# Reading a minibinder interface on a YbjN domain-containing protein

The starting design is a 94-residue helical minibinder against a YbjN domain-containing protein from Corynebacterium sanguinis.

Target sequence: MAEHVTQDRIEALLTDLKLNHFRDSFDGMTRTGFPGLVCYFDVNPRGFKVTTHWLGAATTRHEAIELGLVLNQLNHELRHVRAHPVARGDGKTSVLFEAPFLTAGAVTDTQLRQVIEFYFSTIHRARDVLERRVPHLASKGFPR

Starting binder: SEEISKSLLEEIIDYANDVELLFDLLVIFDGENVSMEDRREFRELLEELRRLYEEAKDSDSQEKRRKVKRQFRRFLAFFEKIEEKHEEFFKKYR

Predicted complex (target, then binder):
Amino acid sequence: MAEHVTQDRIEALLTDLKLNHFRDSFDGMTRTGFPGLVCYFDVNPRGFKVTTHWLGAATTRHEAIELGLVLNQLNHELRHVRAHPVARGDGKTSVLFEAPFLTAGAVTDTQLRQVIEFYFSTIHRARDVLERRVPHLASKGFPR
Amino acid sequence: SEEISKSLLEEIIDYANDVELLFDLLVIFDGENVSMEDRREFRELLEELRRLYEEAKDSDSQEKRRKVKRQFRRFLAFFEKIEEKHEEFFKKYR
């Protein structure tokens, strides 16, 4: 039966997938994660958006150019998911993955599982490309 | 000791955002070892820091900027205790 997407439905699916998760009380978004990735689920009336932070970063201009080239290649190859370089005030460049899912307000549990599994598979592949192409950036996103 | 620049405020908020990602991962992967009190305190300190930053970012007020810096010190002191409690986790993600 097709129903509106809610944080509760997303969390039930994550539980079925055996993925640890929690909902933040301040923003109401459900969070899950994988090595080097933190995913945020933002529910809206038209569906939902998943935003994922890669924990690596570029710390120099040369590294930012390198990273940008890899992200351009990823965006040519990825379906539906876009990878964004994010310039920061501290001079670092980080990476954000983003995908909106326009469900016209309602999806079945099977459809919801399919789009979320597609998203997770895609960001794992993108992370693996980043760690293969720019392995020296994977540890530079941490404070210090 | 003297004037606090807008660029320092930006560095503070970017650092806090990085810390949030690490804390969120800690809760995701090792949440059974992170007390609800620590989760609550982290969020309260971070959201107060964000609130003070929003008040200061478009202002020339040094007092507003000093409030951000004081809250950041409280946030950092708390996070240092979290790092000490969870040393093995933070080694893994460095």

The binder lays helix 1 across the target's strands and adjoining loops, with support from helices 2 and 4. All structures and binding effects here are computed predictions, not experimental findings.

Each candidate swaps binder residues in the baseline, the best design so far, and is compared with it.

## 1. Arg43Tyr and Arg94Tyr

Arg43 forms a salt bridge with target Asp24 and lies against Phe26, near the like-charged Arg31. Arg94 grazes target Arg144. Can both become tyrosine without losing binding?

Result: Yes, predicted binding holds steady, and the baseline stays. Tyr43 packs against target Phe22, Asp24 and Phe26 and hydrogen-bonds to Arg31, while Tyr94 meets Arg144. These contacts may offset the lost salt bridge.

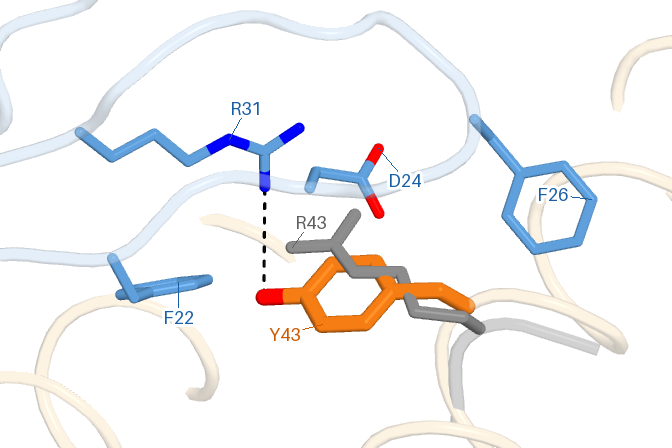
Arg43Tyr beside target Phe22, Asp24, Phe26 and Arg31, with the old side chain gray, the new one orange and target residues blue. Dashes in these pictures mark polar contacts in a single prediction; a bond that most other predictions lack is treated as absent in the text.

## 2. Glu87Pro and Lys92Gln

Neither helix 4 residue has a lasting target contact. Would you expect these swaps to help engagement?

Result: No, modelled engagement seems unaffected. Both new residues stay off the target, which probably explains it, although binder Leu21 and Asp24 lose contacts with target Tyr40.

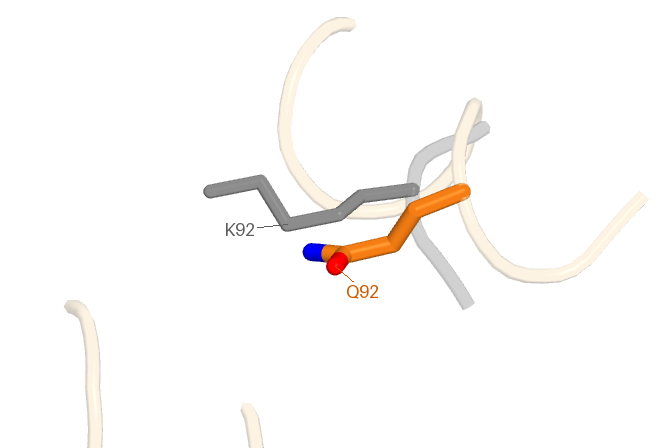
Lys92Gln, with no target residue near enough to draw.

## 3. Glu44Lys

Glu44, on helix 2, only brushes target Phe26. Is reversing its charge predicted to strengthen or weaken binding?

Result: Neither; predicted binding stays about the same. Lys44 makes no stable contact, suggesting that the original touch matters little.

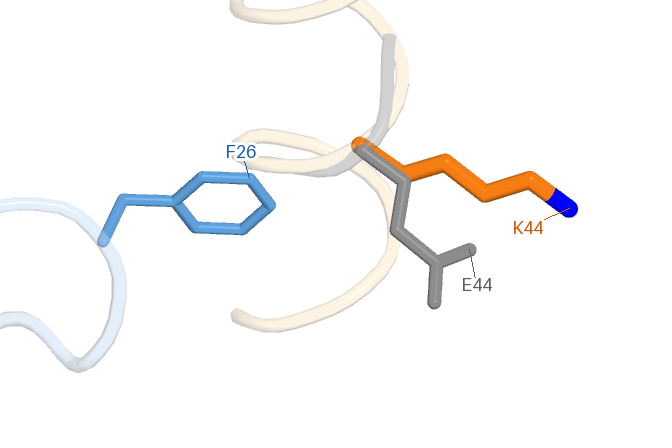
Glu44Lys and target Phe26.

## 4. Ile28Val

Ile28, on helix 1, packs against target Asn20, Phe22, Arg31, Thr32 and Gly33, and its backbone hydrogen-bonds to Asn20. Can it shrink without costing binding?

Result: Yes, binding is predicted to improve, and this becomes the baseline. Val28 keeps everything except the Arg31 contact. Binder Leu25 now reaches target Gly33, and binder Phe29 reaches Pro35, so the smaller side chain may let the helix settle closer.

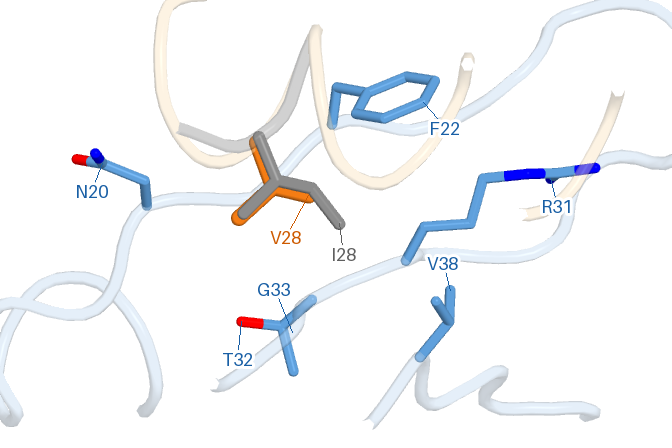
Ile28Val among target Asn20, Phe22, Arg31, Thr32 and Gly33.

## 5. Asn17Glu and Leu21Val

On helix 1, Asn17 has no lasting contact, while Leu21 rests on target Val38, Tyr40, His53 and Leu55. Would you expect this pair to help?

Result: No, predicted engagement is essentially unchanged. Val21 keeps target Val38 and His53 but trades Tyr40 and Leu55 for Phe142. Glu17 skims His53 and Arg88, and binder Asp14 gains a salt bridge to Arg88. Gains and losses may cancel.

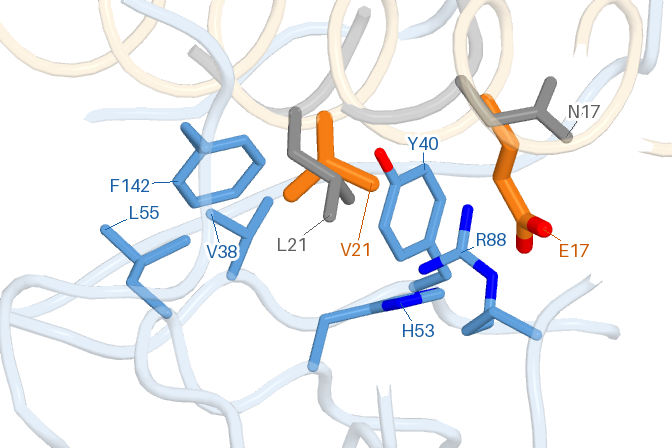
Leu21Val and Asn17Glu with target Val38, Tyr40, His53, Leu55, Arg88 and Phe142.

## 6. Arg40Tyr

Arg40, on helix 2, makes no regular target contact. Is tyrosine predicted to strengthen or weaken binding?

Result: Neither; predicted binding barely moves. The new ring also finds no partner, so this position appears to lie outside the interface.

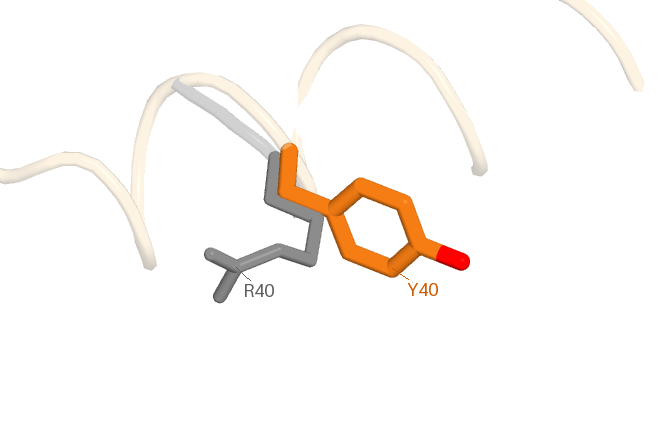
Arg40Tyr, with no target residue within drawing range.

## 7. Val28Asp and Arg43Tyr

Val28 sits against target Asn20, Phe22, Thr32 and Gly33, while Arg43 pairs with target Asp24. Can both change without losing binding?

Result: No, predicted binding drops sharply, and no reliable bound arrangement emerges. Arg43Tyr was tolerated in candidate 1, so suspicion falls on Asp28, which would bury a charge in a snug site. This pair cannot establish that alone.

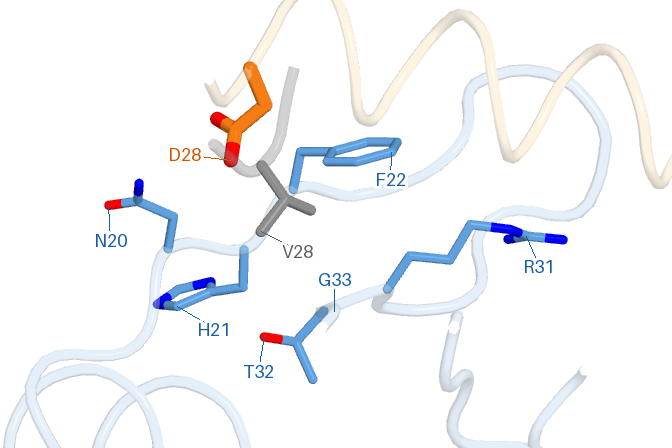
Val28Asp with target Asn20, Phe22, Arg31, Thr32 and Gly33.

## 8. Val27Ala and Tyr93Leu

Val27, on helix 1, touches target Phe22. Tyr93, on helix 4, touches target Leu55 and Phe142. Would you expect smaller side chains to help?

Result: No, they are predicted to hinder engagement, and the baseline stays. Ala27 still meets Phe22, but Leu93 loses Leu55 and hardly reaches Phe142. The contacts gained with Ile28Val also vanish. Thinner hydrophobic packing is a plausible cause, through either swap or both.

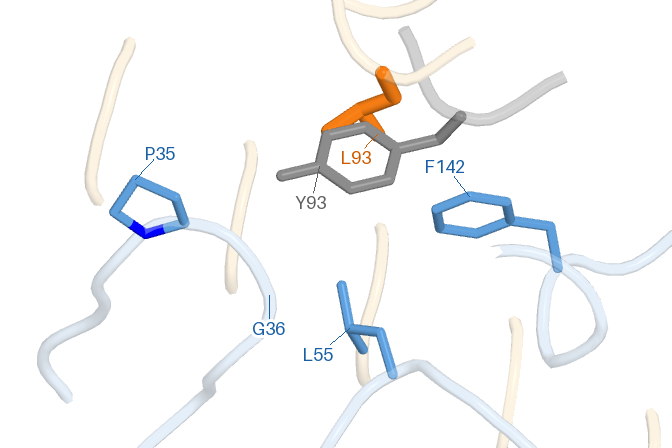
Tyr93Leu near target Pro35, Gly36, Leu55 and Phe142.

## 9. Tyr93Leu

Tyr93 again starts against target Leu55 and Phe142. Is this swap alone predicted to strengthen or weaken binding?

Result: Neither; predicted binding stays about level. Leu93 gives up Leu55 but packs against Phe142. The previous loss therefore probably comes from Val27Ala or the combination.

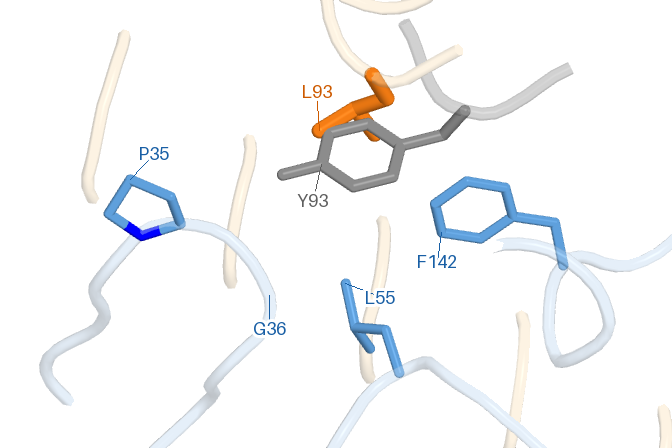
Tyr93Leu alone, near target Pro35, Gly36, Leu55 and Phe142.

## 10. Asp14Ala and Val19Ala

On helix 1, Asp14 touches target Arg88 and hydrogen-bonds to the backbone of Gly89 and Asp90, close to Asp90's negative charge. Val19 touches target Pro143. Can both become alanine without losing binding?

Result: Yes, predicted binding improves, and both swaps join the baseline. Ala14 rests on Asp90, Ala19 only grazes Pro143, and binder Glu10 reaches target Gly89. Relief of charge repulsion may outweigh the lost hydrogen bonds, but neither swap is tested separately.

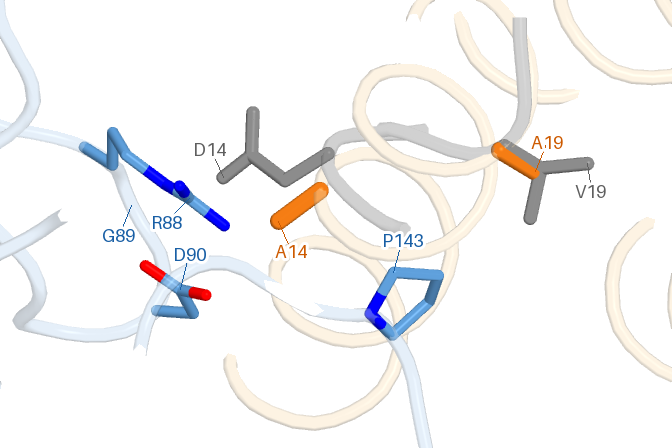
Asp14Ala and Val19Ala with target Arg88, Gly89, Asp90 and Pro143.

## 11. Tyr15Glu

Tyr15, on helix 1, lies against target Pro143. Would you expect glutamate to help engagement?

Result: No, computed engagement is much the same. Glu15 leaves the target, and binder Asp18 and Leu22 also lose Pro143, suggesting that packing on this proline is dispensable.

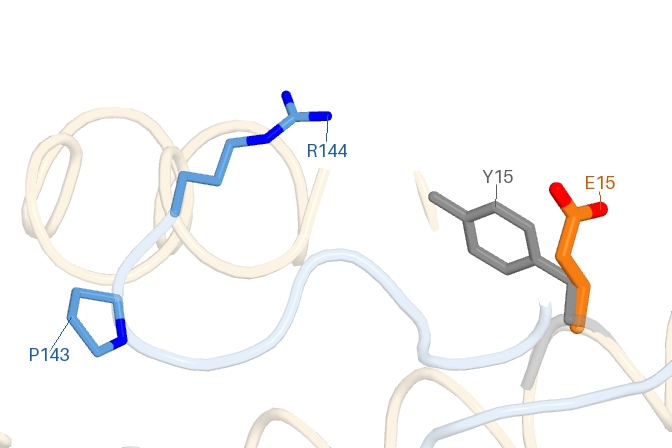
Tyr15Glu near target Pro143 and Arg144.

## 12. Glu20Tyr

Glu20, on helix 1, lightly touches target Arg31 and Tyr40. Is tyrosine predicted to strengthen or weaken binding?

Result: It is predicted to weaken it greatly. Tyr20 hydrogen-bonds to Arg31 and packs against Tyr40, while binder Leu21 loses target Val38. The contacts do not readily explain so large a drop, though the added bulk or the missing negative charge near Arg31 may contribute.

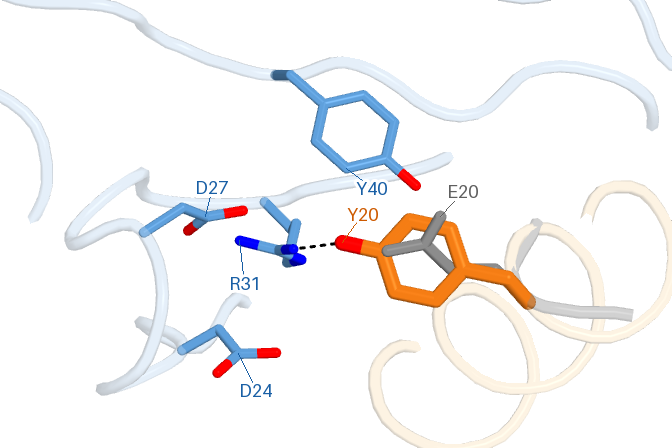
Glu20Tyr with target Asp24, Asp27, Arg31 and Tyr40.

## 13. Arg43Phe

Arg43 bridges to target Asp24 and touches Phe26, near Arg31. Can it become phenylalanine without losing binding?

Result: Yes, predicted binding holds steady, and the baseline stays. Phe43 packs against target Ser25 and Phe26, although binder Asp24 loses its hydrogen bond to target Tyr40. As in candidate 1, aromatic packing seems able to replace the salt bridge.

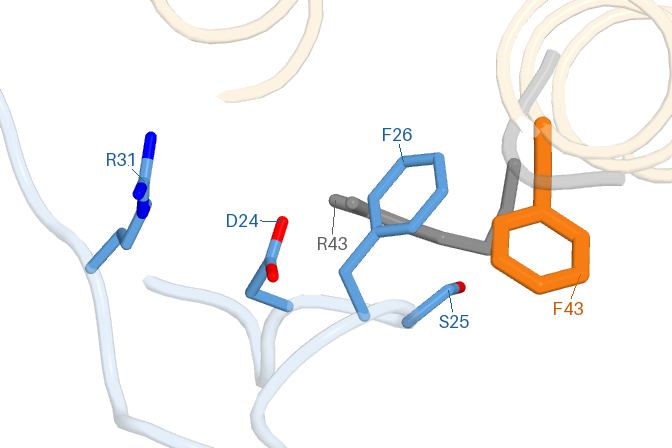
Arg43Phe with target Asp24, Ser25, Phe26 and Arg31.

## 14. Leu25Trp and Arg43Trp

Leu25, on helix 1, fits against target Gly33 and Val38, while Arg43 meets target Asp24 and Phe26. Would you expect two tryptophans to help?

Result: No, predicted engagement suffers badly, and the model cannot place the binder with confidence. Position 43 has accepted other rings, so crowding by Trp25 against the strands is the likelier cause, though it is not isolated.

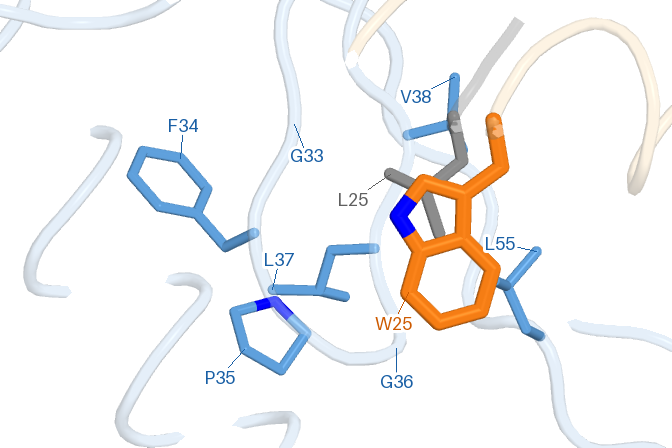
Leu25Trp beside the target stretch from Gly33 to Val38, and Leu55.

## 15. Leu21Val and Val27Pro

Leu21 contacts target Val38, Tyr40, His53 and Leu55, and Val27 contacts target Phe22. Is this pair predicted to strengthen or weaken binding?

Result: It is predicted to weaken it severely, leaving no trustworthy complex. Leu21Val was tolerated in candidate 5, which makes proline the main suspect. Lacking a backbone amide hydrogen, it could distort helix 1.

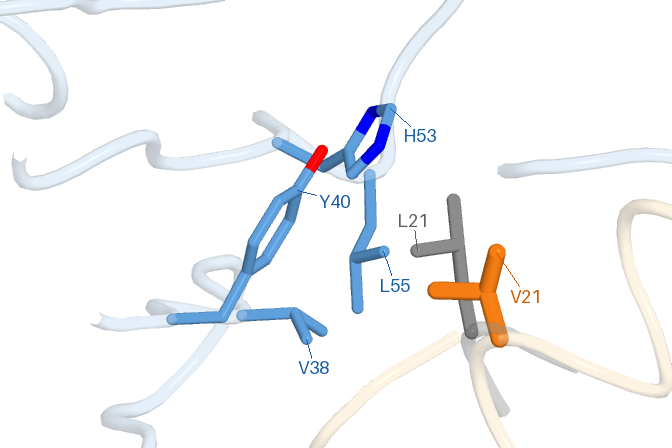
Leu21Val with target Val38, Tyr40, His53 and Leu55.

## 16. Asp24Phe

Binder Asp24, on helix 1, packs against target Phe22 and Arg31, forms a salt bridge with Arg31 and hydrogen-bonds to Tyr40. Can it become phenylalanine without losing binding?

Result: No, predicted binding falls steeply. The ring touches target Phe22, Arg31 and Val38 but supplies neither polar interaction, probably leaving Arg31 and Tyr40 poorly compensated.

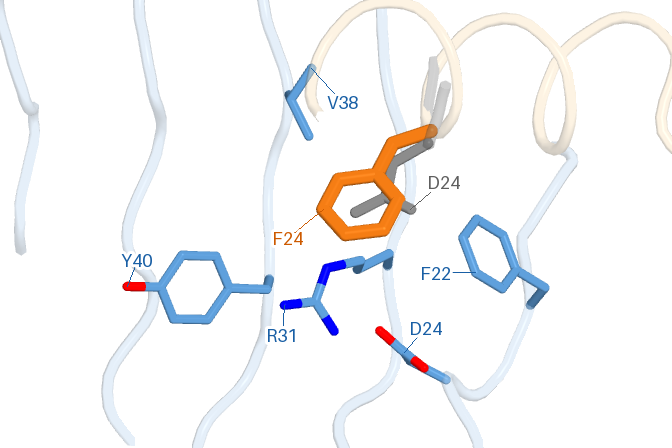
Asp24Phe among target Phe22, Asp24, Arg31, Val38 and Tyr40.

## 17. Val28Glu

Val28 packs against target Asn20, Phe22 and Thr32, with its backbone bonded to Asn20. Would you expect glutamate to help?

Result: No, it is predicted to hinder engagement greatly, and no dependable binding geometry remains. This single swap supports the reading of candidate 7, that the site disfavors an acidic side chain.

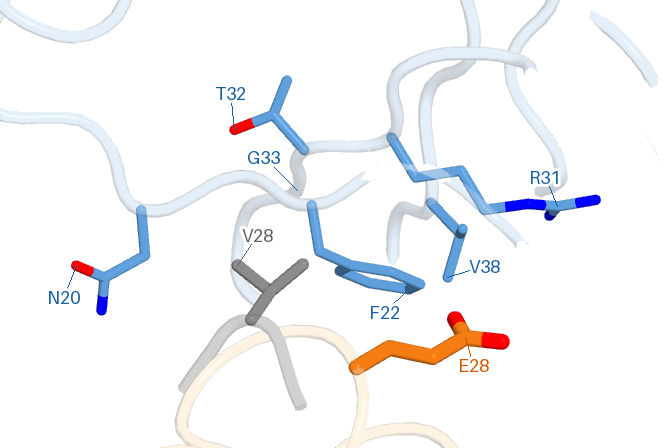
Val28Glu with target Asn20, Phe22, Arg31, Thr32 and Gly33.

## What this target wants from a binder

The best design is candidate 10, carrying Ile28Val, Asp14Ala and Val19Ala. Its interface is modelled with confidence, and its predicted binding is far better than the starting design's.

Final binder: SEEISKSLLEEIIAYANDAELLFDLLVVFDGENVSMEDRREFRELLEELRRLYEEAKDSDSQEKRRKVKRQFRRFLAFFEKIEEKHEEFFKKYR

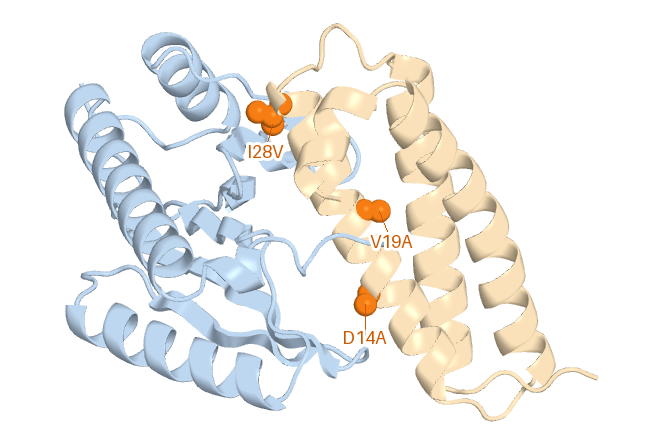
The final complex, with the target pale blue, the binder pale orange and side chains that differ from the start as orange spheres.

The predictions favor an unbroken helix 1 with modest hydrophobic side chains: leucines at 21 and 25 over target Val38, and valines at 27 and 28 against target Phe22. They also favor binder Asp24 paired with target Arg31 and Tyr40, glutamate over tyrosine at 20, and alanines together at 14 and 19. Binder Asp18 retains a salt bridge to target Arg88, and Phe29 covers target Gly33 to Pro35, though neither is varied.

The edges are more forgiving. Binder position 43 accepts arginine or phenylalanine against target Phe26, and the single swaps at 15, 40, 44 and 93 change little.

The predictions argue against an acid at binder position 28 and against the rings tried at 20 and 24. Less certainly, since these come from paired swaps, they also disfavor tryptophan at 25 and proline or alanine at 27.